Biochemist: What surface does the binder cover on our target, the C-terminal domain of methylmalonyl-CoA mutase from Bacillota?

Structural biologist: A patch of loops and neighboring helices, with exposed isoleucines, threonines and charged side chains. All the structures and binding effects we discuss are computed, not measured.

Biochemist: Here is the target: MRKIRVLVAKVGCDIHERGALTMLTVFRDAGMETIYTGRFQTEEGVVNAAITENVDVVCVSDLTGSLVIICRKIVDGLKKQGSDDIYVVCGGIITDQDRIELKEMGVAGAFGTGYPPEETVGFIQELVKDRLK

And the starting binder: GKYFIREEKNRISLIRKDKVIFSLIKDNGNAFISVDGEPKRLSEKEYEKLKKILKKIRNNLSPIFPEGYKEISEKEFEKLSKEFKKAVKKVL

Here is the predicted structure of the unmutated complex.
Amino acid sequence: MRKIRVLVAKVGCDIHERGALTMLTVFRDAGMETIYTGRFQTEEGVVNAAITENVDVVCVSDLTGSLVIICRKIVDGLKKQGSDDIYVVCGGIITDQDRIELKEMGVAGAFGTGYPPEETVGFIQELVKDRLK
Amino acid sequence: GKYFIREEKNRISLIRKDKVIFSLIKDNGNAFISVDGEPKRLSEKEYEKLKKILKKIRNNLSPIFPEGYKEISEKEFEKLSKEFKKAVKKVL
């Protein structure tokens, strides 16, 4: 069985990396292959990396309140490239209104502040389990 | 590009050309301020104090601000951005 491949991304001007680095460690410890884009990426750059690296999931990390804007562009970019089978999940600061908009655009999971990292792992494992056979 | 203010019960954000450059948000009891991509956690007292100040500043531009996205001019955006940043420094 192949490993789950996860791209962890920070887009725009968010300089705060702790959440992204924590997710990388947790995913790696769970046996996933992880790719980290670093900070200050564009949504187009994230889409291109996700496709080029053949990832199962893009995980967007943001503490600036930009998740809806970032995720909309990534989801739309993946669809435009015929790669909407790549799942998008996100973590950081998420309001109730954000959750509605994220769900409507097709984001598979949204993990607010305080969400247990181990449950994020289980969520991703369940999300992609049928692809690993 | 376009300039917006976004408001909800637990959010006041300034958006320039699809980039959030200022954000006051509370999520699941956790309050944060982000200025130019630099987030900082707030106490409940700091959040409530900032929220009141920012709403007063915003009200000076218009007597009615609906929830959701409101497009504003570049001039209005620059004035709000400057005054919001001053308010953050005053409280924090």

The binder's Asp27 rests against the target's Ile93 and Ile94 and hydrogen-bonds with Thr113 and the Ile94 backbone. Hypothetically, would D27I make binding worse or better?

Structural biologist: Much worse, in the prediction, with no reliable placement of the binder. Isoleucine's side chain cannot hydrogen-bond, which probably matters more than its greasy neighbors.

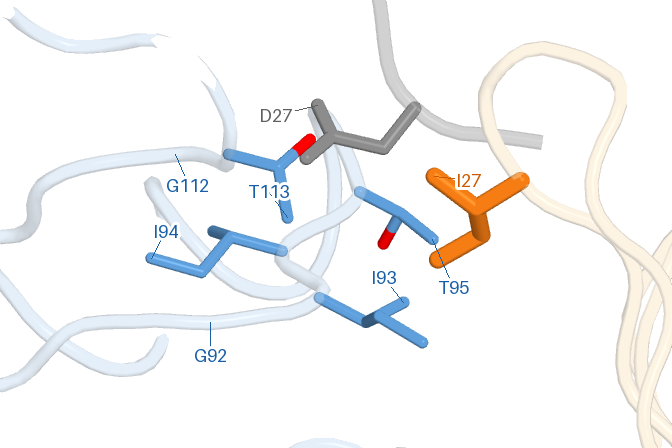
D27I beside the target's Ile93, Ile94 and Thr113, with the old side chain gray, the new one orange and target residues blue. Here and below, any dashes link polar atoms that lie close in one sampled model; the text follows the consensus of the predictions, so the two can differ.

Biochemist: The binder's Arg6 forms salt bridges with the target's Asp98 and Glu101, and its Asp18 with Lys73. What would you anticipate from R6A+D18E?

Structural biologist: A steep predicted decline, with no convincing complex. Alanine gives up arginine's charge and reach, while glutamate lengthens the acid at 18. Either could be responsible.

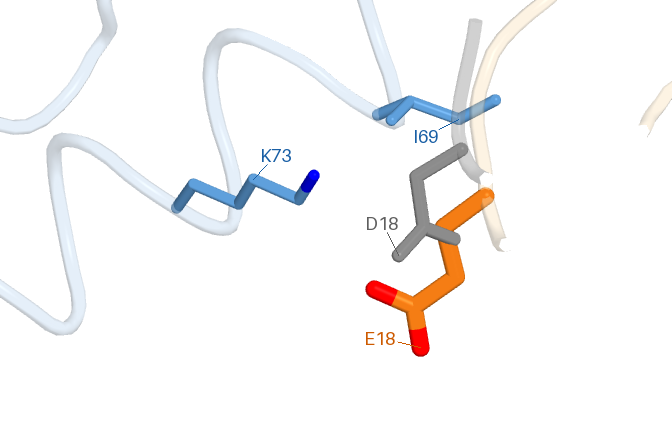
D18E with the target's Ile69 and Lys73.

Biochemist: Asn10, in a binder loop, has no lasting contact with the target. Up, down or flat after N10W?

Structural biologist: Far down, as modelled, and the binding arrangement becomes uncertain. The contacts don't explain it, though the loop may accommodate a bulky ring poorly.

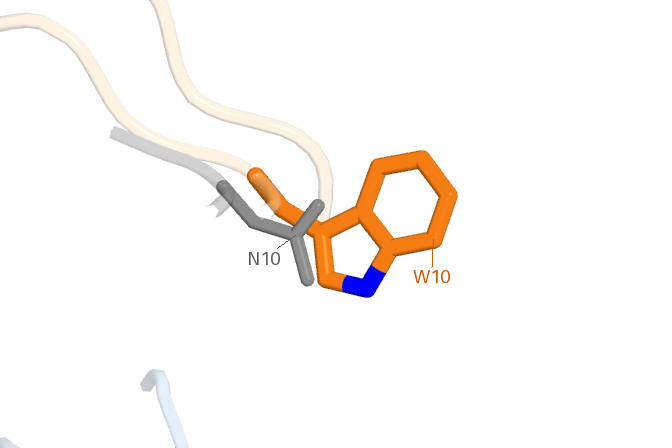
N10W, with no target residue close enough to draw.

Biochemist: Back to Asp27, hydrogen-bonded to the target's Ile94 and Thr113. Would D27E help or hurt?

Structural biologist: It is predicted to hurt badly, leaving no trustworthy pose. The charge is unchanged, so together with the isoleucine result this suggests that the site needs a short polar group at just the right distance.

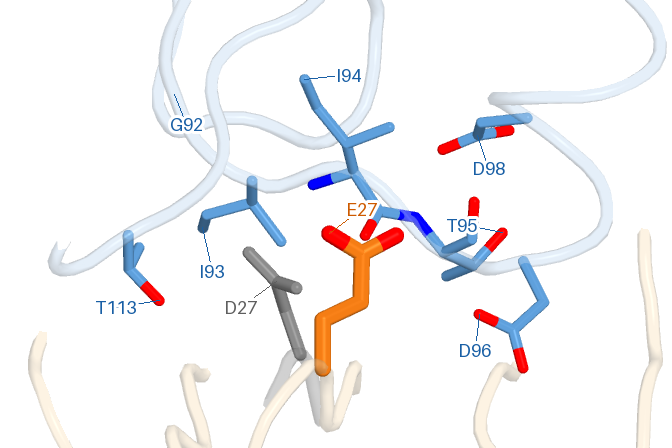
D27E laid onto the earlier design's pose, near the target's Ile93, Ile94 and Thr113.

Biochemist: The binder's Phe4 has no regular partner. Its Glu8 hydrogen-bonds to the target's Thr95, touches Gln97 and lies near the like-charged Asp98. What do you expect of F4Q+E8D?

Structural biologist: A predicted improvement, making this the best design so far. Gln4 stays off the interface, and Asp8 keeps the Thr95 and Gln97 contacts. The shorter acid may ease repulsion from Asp98, but that closeness recurs in later models, and neither mutation is tested alone.

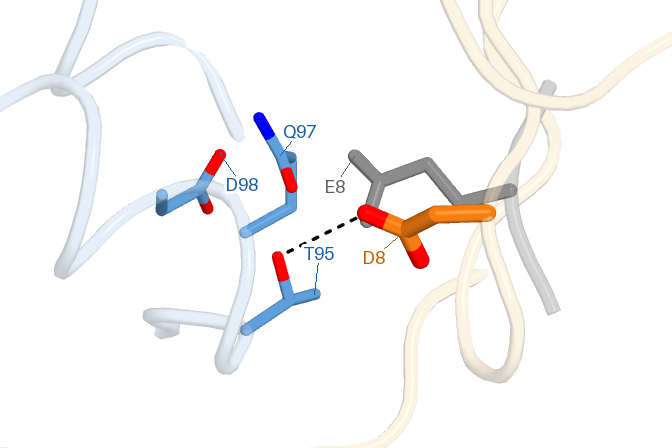
E8D with the target's Thr95, Gln97 and Asp98.

Biochemist: On that design, Val20 sits against the target's Ser66, Ile25 against Ile93, and Asp27 by Ile94 and Thr113. Which way does binding go with V20Y+I25E+D27E?

Structural biologist: Sharply down, by the calculation, with no dependable docking. D27E was already damaging alone, so we learn little about the ring at 20 or the charge at 25.

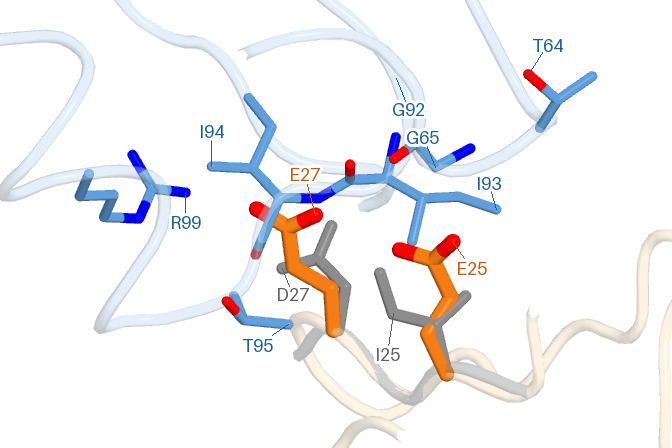
D27E and I25E laid onto the earlier design's pose, near the target's Ile93, Ile94 and Thr95.

Biochemist: The binder's Phe32 leans on the target's Ile93. Would F32M be worse or better?

Structural biologist: Better, in the prediction, and it joins F4Q+E8D in the best design so far. Met32 still contacts Ile93. A flexible hydrophobic chain plausibly fits that branched surface more comfortably than a rigid ring.

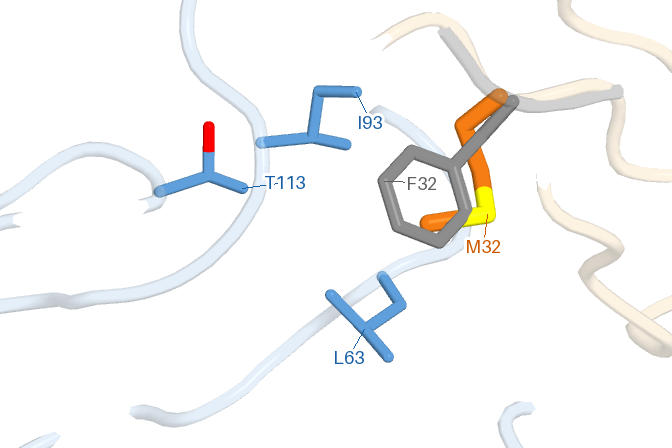
F32M with the target's Leu63, Ile93 and Thr113.

Biochemist: Arg11 pairs with the target's Asp98 and hydrogen-bonds to its Gly65 backbone. The binder's Asp18 now just rests on Lys73, and Glu38 grazes the target's Ile15. What would you anticipate from R11Q+D18F+E38S?

Structural biologist: A large computed decline, without a credible complex. Losing the positive charge facing Asp98 and adding a ring near Lys73 are both suspects, and I can't separate them from the change at 38.

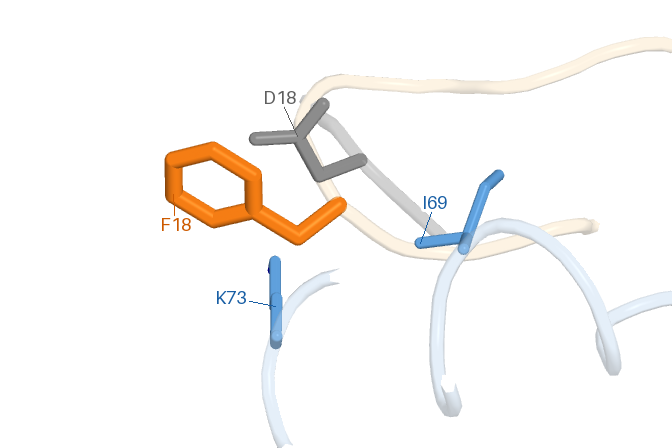
D18F laid onto the earlier design's pose, beside the target's Ile69 and Lys73.

Biochemist: Arg6 still pairs with the target's Asp98 and Glu101, and the binder's Ser34 lies against Thr64. Up, down or flat for R6E+S34I?

Structural biologist: Well down in the prediction, and no placement is convincing. Glutamate would face an acidic patch and is probably repelled, although isoleucine could also crowd Thr64.

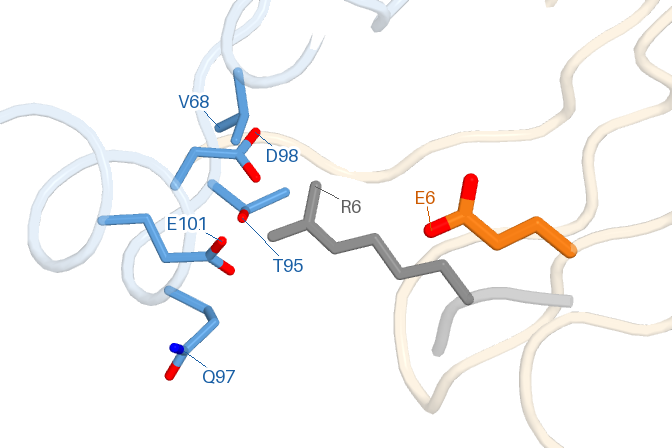
R6E with the target's Gln97, Asp98 and Glu101.

Biochemist: Asp8 hydrogen-bonds to the target's Thr95, Asn10 now brushes that threonine, and Ser34 touches Thr64. Would D8Y+N10L+S34Q weaken or strengthen binding?

Structural biologist: The model says weaken, greatly, and offers no reliable pose. Small polar residues all give way to larger ones, so crowding or a lost Thr95 hydrogen bond could explain it. No single mutation can be blamed.

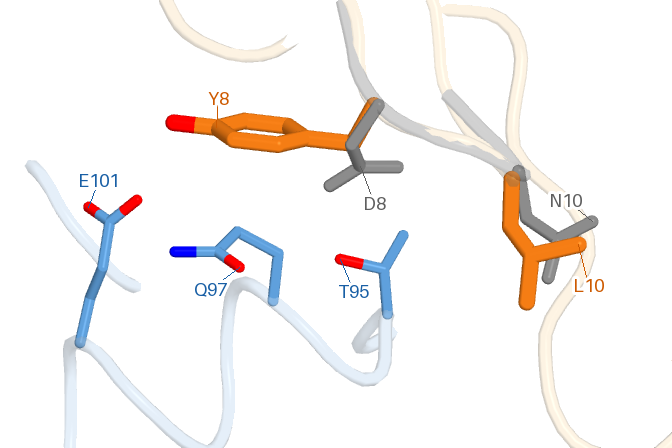
D8Y and N10L laid onto the earlier design's pose, near the target's Thr95, Gln97 and Glu101.

Biochemist: The binder's Arg6 and Arg11 both pair with the target's Asp98, with Arg6 also reaching Glu101 and Arg11 the Gly65 backbone. What outcome for R6K+R11K?

Structural biologist: A severe predicted decline, with the binder's position unresolved. Charge alone seems insufficient. Lysine is shorter and lacks arginine's broad hydrogen-bonding head, which might matter at either position or only in combination.

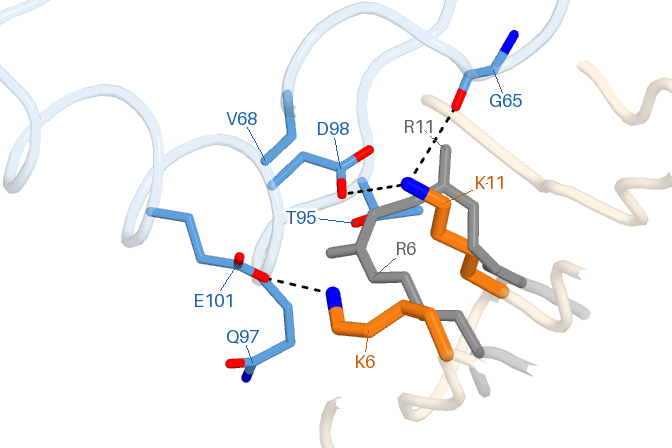
R6K and R11K with the target's Gly65, Asp98 and Glu101.

Biochemist: Asp18 rests on the target's Lys73. Is binding up, down or flat after D18N?

Structural biologist: Flat, as computed, so we keep aspartate. Asn18 only skims the target's Ile69 and Lys73. An amide of similar size does about as well, suggesting that the negative charge is dispensable.

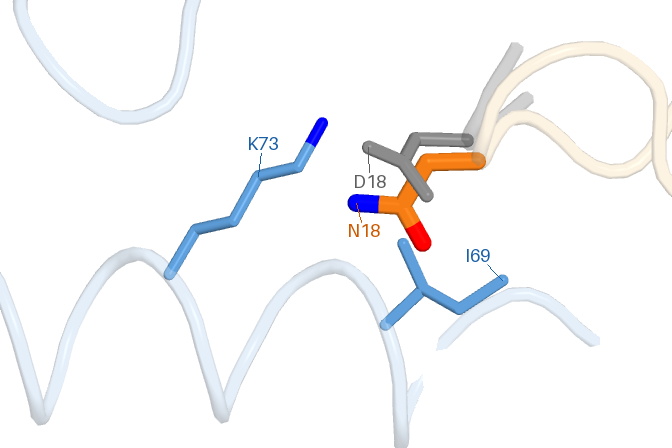
D18N with the target's Ile69 and Lys73.

Biochemist: Take the same Asp18, against Lys73. Would D18Y be worse or better?

Structural biologist: Far worse, in the prediction. Tyr18 makes only glancing contact with Ile69 and Lys73, and the binder's Asp27 loses its backbone hydrogen bond to the target's Thr113. Given the asparagine result, I suspect bulk, which may shift the whole binder.

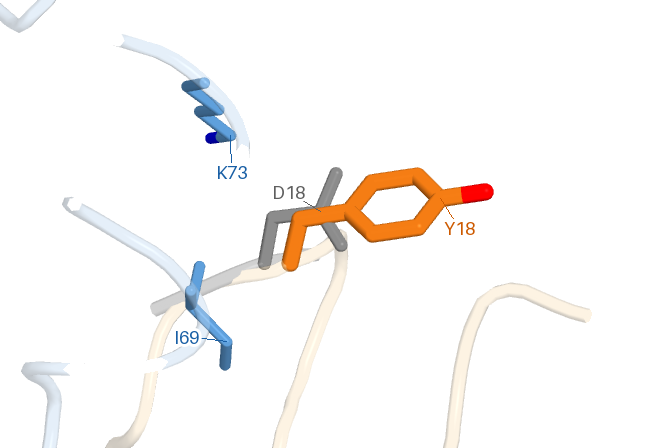
D18Y with the target's Ile69 and Lys73.

Biochemist: Arg11 engages the target's Asp98 and Gly65 backbone, Ser13 has no stable partner, and the binder's Ile15 sits on the target's Ile69. What would you anticipate from R11K+S13Q+I15V?

Structural biologist: A computed improvement, and all three mutations enter the best design so far. Lys11 keeps the Asp98 salt bridge and lies along Thr95, Gln13 takes over the Gly65 hydrogen bond, and Val15 stays on Ile69. Elsewhere, the binder's Ile25 gains contact with Thr95 and Pro39 with Thr64, while Arg6 trades its salt bridges for packing against Ile69. Glutamine may supply what lysine lacked in R6K+R11K, but the credit belongs to the set.

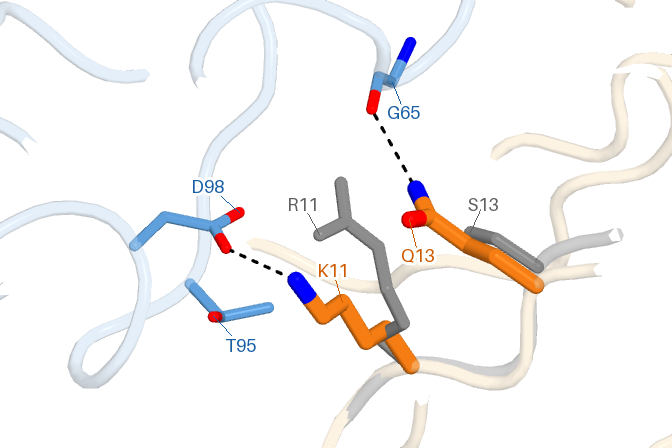
R11K and S13Q with the target's Gly65, Thr95 and Asp98.

Biochemist: Neither Ile53, in a binder helix, nor Ser62, in a loop, steadily touches the target. Up, down or flat with I53E+S62I?

Structural biologist: Down, as predicted. Both stay off the interface, and the binder's Ser23 gains a hydrogen bond to the target's Thr64 backbone, so the contacts don't account for the loss. A charge replacing a hydrophobic helix residue might unsettle the binder's fold.

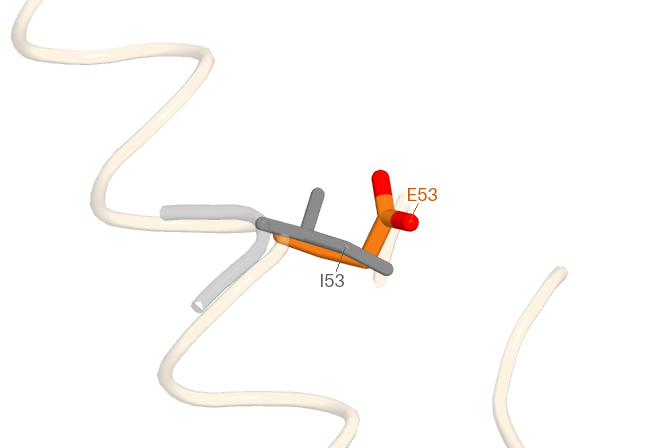
I53E, with no target residue near enough to draw.

Biochemist: Gln13 hydrogen-bonds to the target's Gly65 backbone, and Val20 touches Ser66. Would Q13P+V20I make binding worse or better?

Structural biologist: Much worse, according to the model, with no settled complex. Proline cannot donate that hydrogen bond and tends to disrupt strands. It is the likelier cause, though V20I is never tested alone.

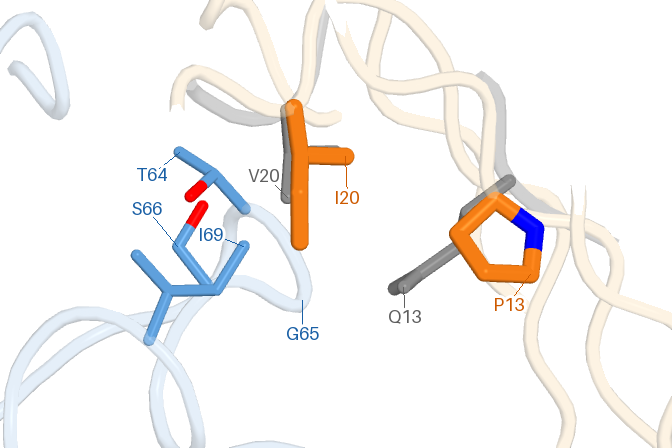
V20I and Q13P laid onto the earlier design's pose, near the target's Gly65, Ser66 and Ile69.

Biochemist: Which design is best overall?

Structural biologist: The one carrying F4Q+E8D+R11K+S13Q+I15V+F32M. It is predicted to bind far better than the start, and its interface is modelled with confidence.

Its sequence is: GKYQIREDKNKIQLVRKDKVIFSLIKDNGNAMISVDGEPKRLSEKEYEKLKKILKKIRNNLSPIFPEGYKEISEKEFEKLSKEFKKAVKKVL

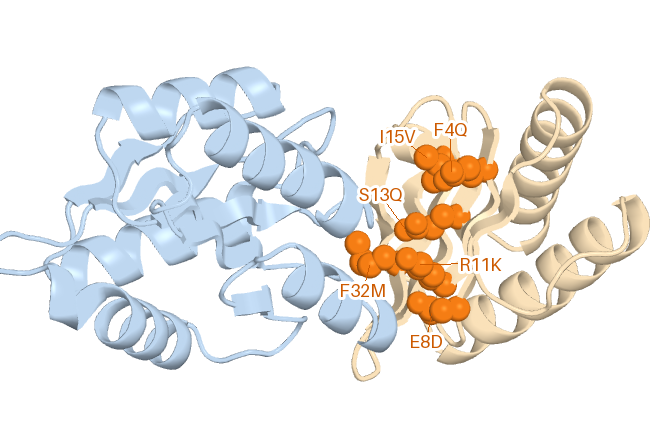
The whole final complex, with the target pale blue, the binder pale orange and side chains that differ from the start as orange spheres.

Biochemist: So what does this target want from a binder?

Structural biologist: The predictions favor aspartate at binder position 27, hydrogen-bonding to the target's Ile94 and Thr113 and, in the final model, pairing with Arg99. The binder's Asn30 also bonds to Thr113. Hydrophobic side chains cover the exposed isoleucines, with Ile25 and Met32 on the target's Ile93, and Val15 and the long chain of Arg6 on its Ile69.

They also favor a positive residue at 11 facing the target's Asp98, a hydrogen-bond donor for the Gly65 backbone such as Gln13, and a short acid at 8 for Thr95. The binder's Val20, Ser34 and Pro39 cover the target loop from Leu63 to Ser66, and its Tyr69 hydrogen-bonds to Glu101. Position 18 appears to suit a small polar residue, charged or not.

Biochemist: And what should I avoid?

Structural biologist: The predictions argue most clearly against a longer or hydrophobic residue at 27, tyrosine at 18 and tryptophan at 10. I would also be wary of replacing Arg6, enlarging Ser34 or putting proline at 13, though that evidence comes only from combined mutations. Even positions that never touch the target can lower predicted binding when changed.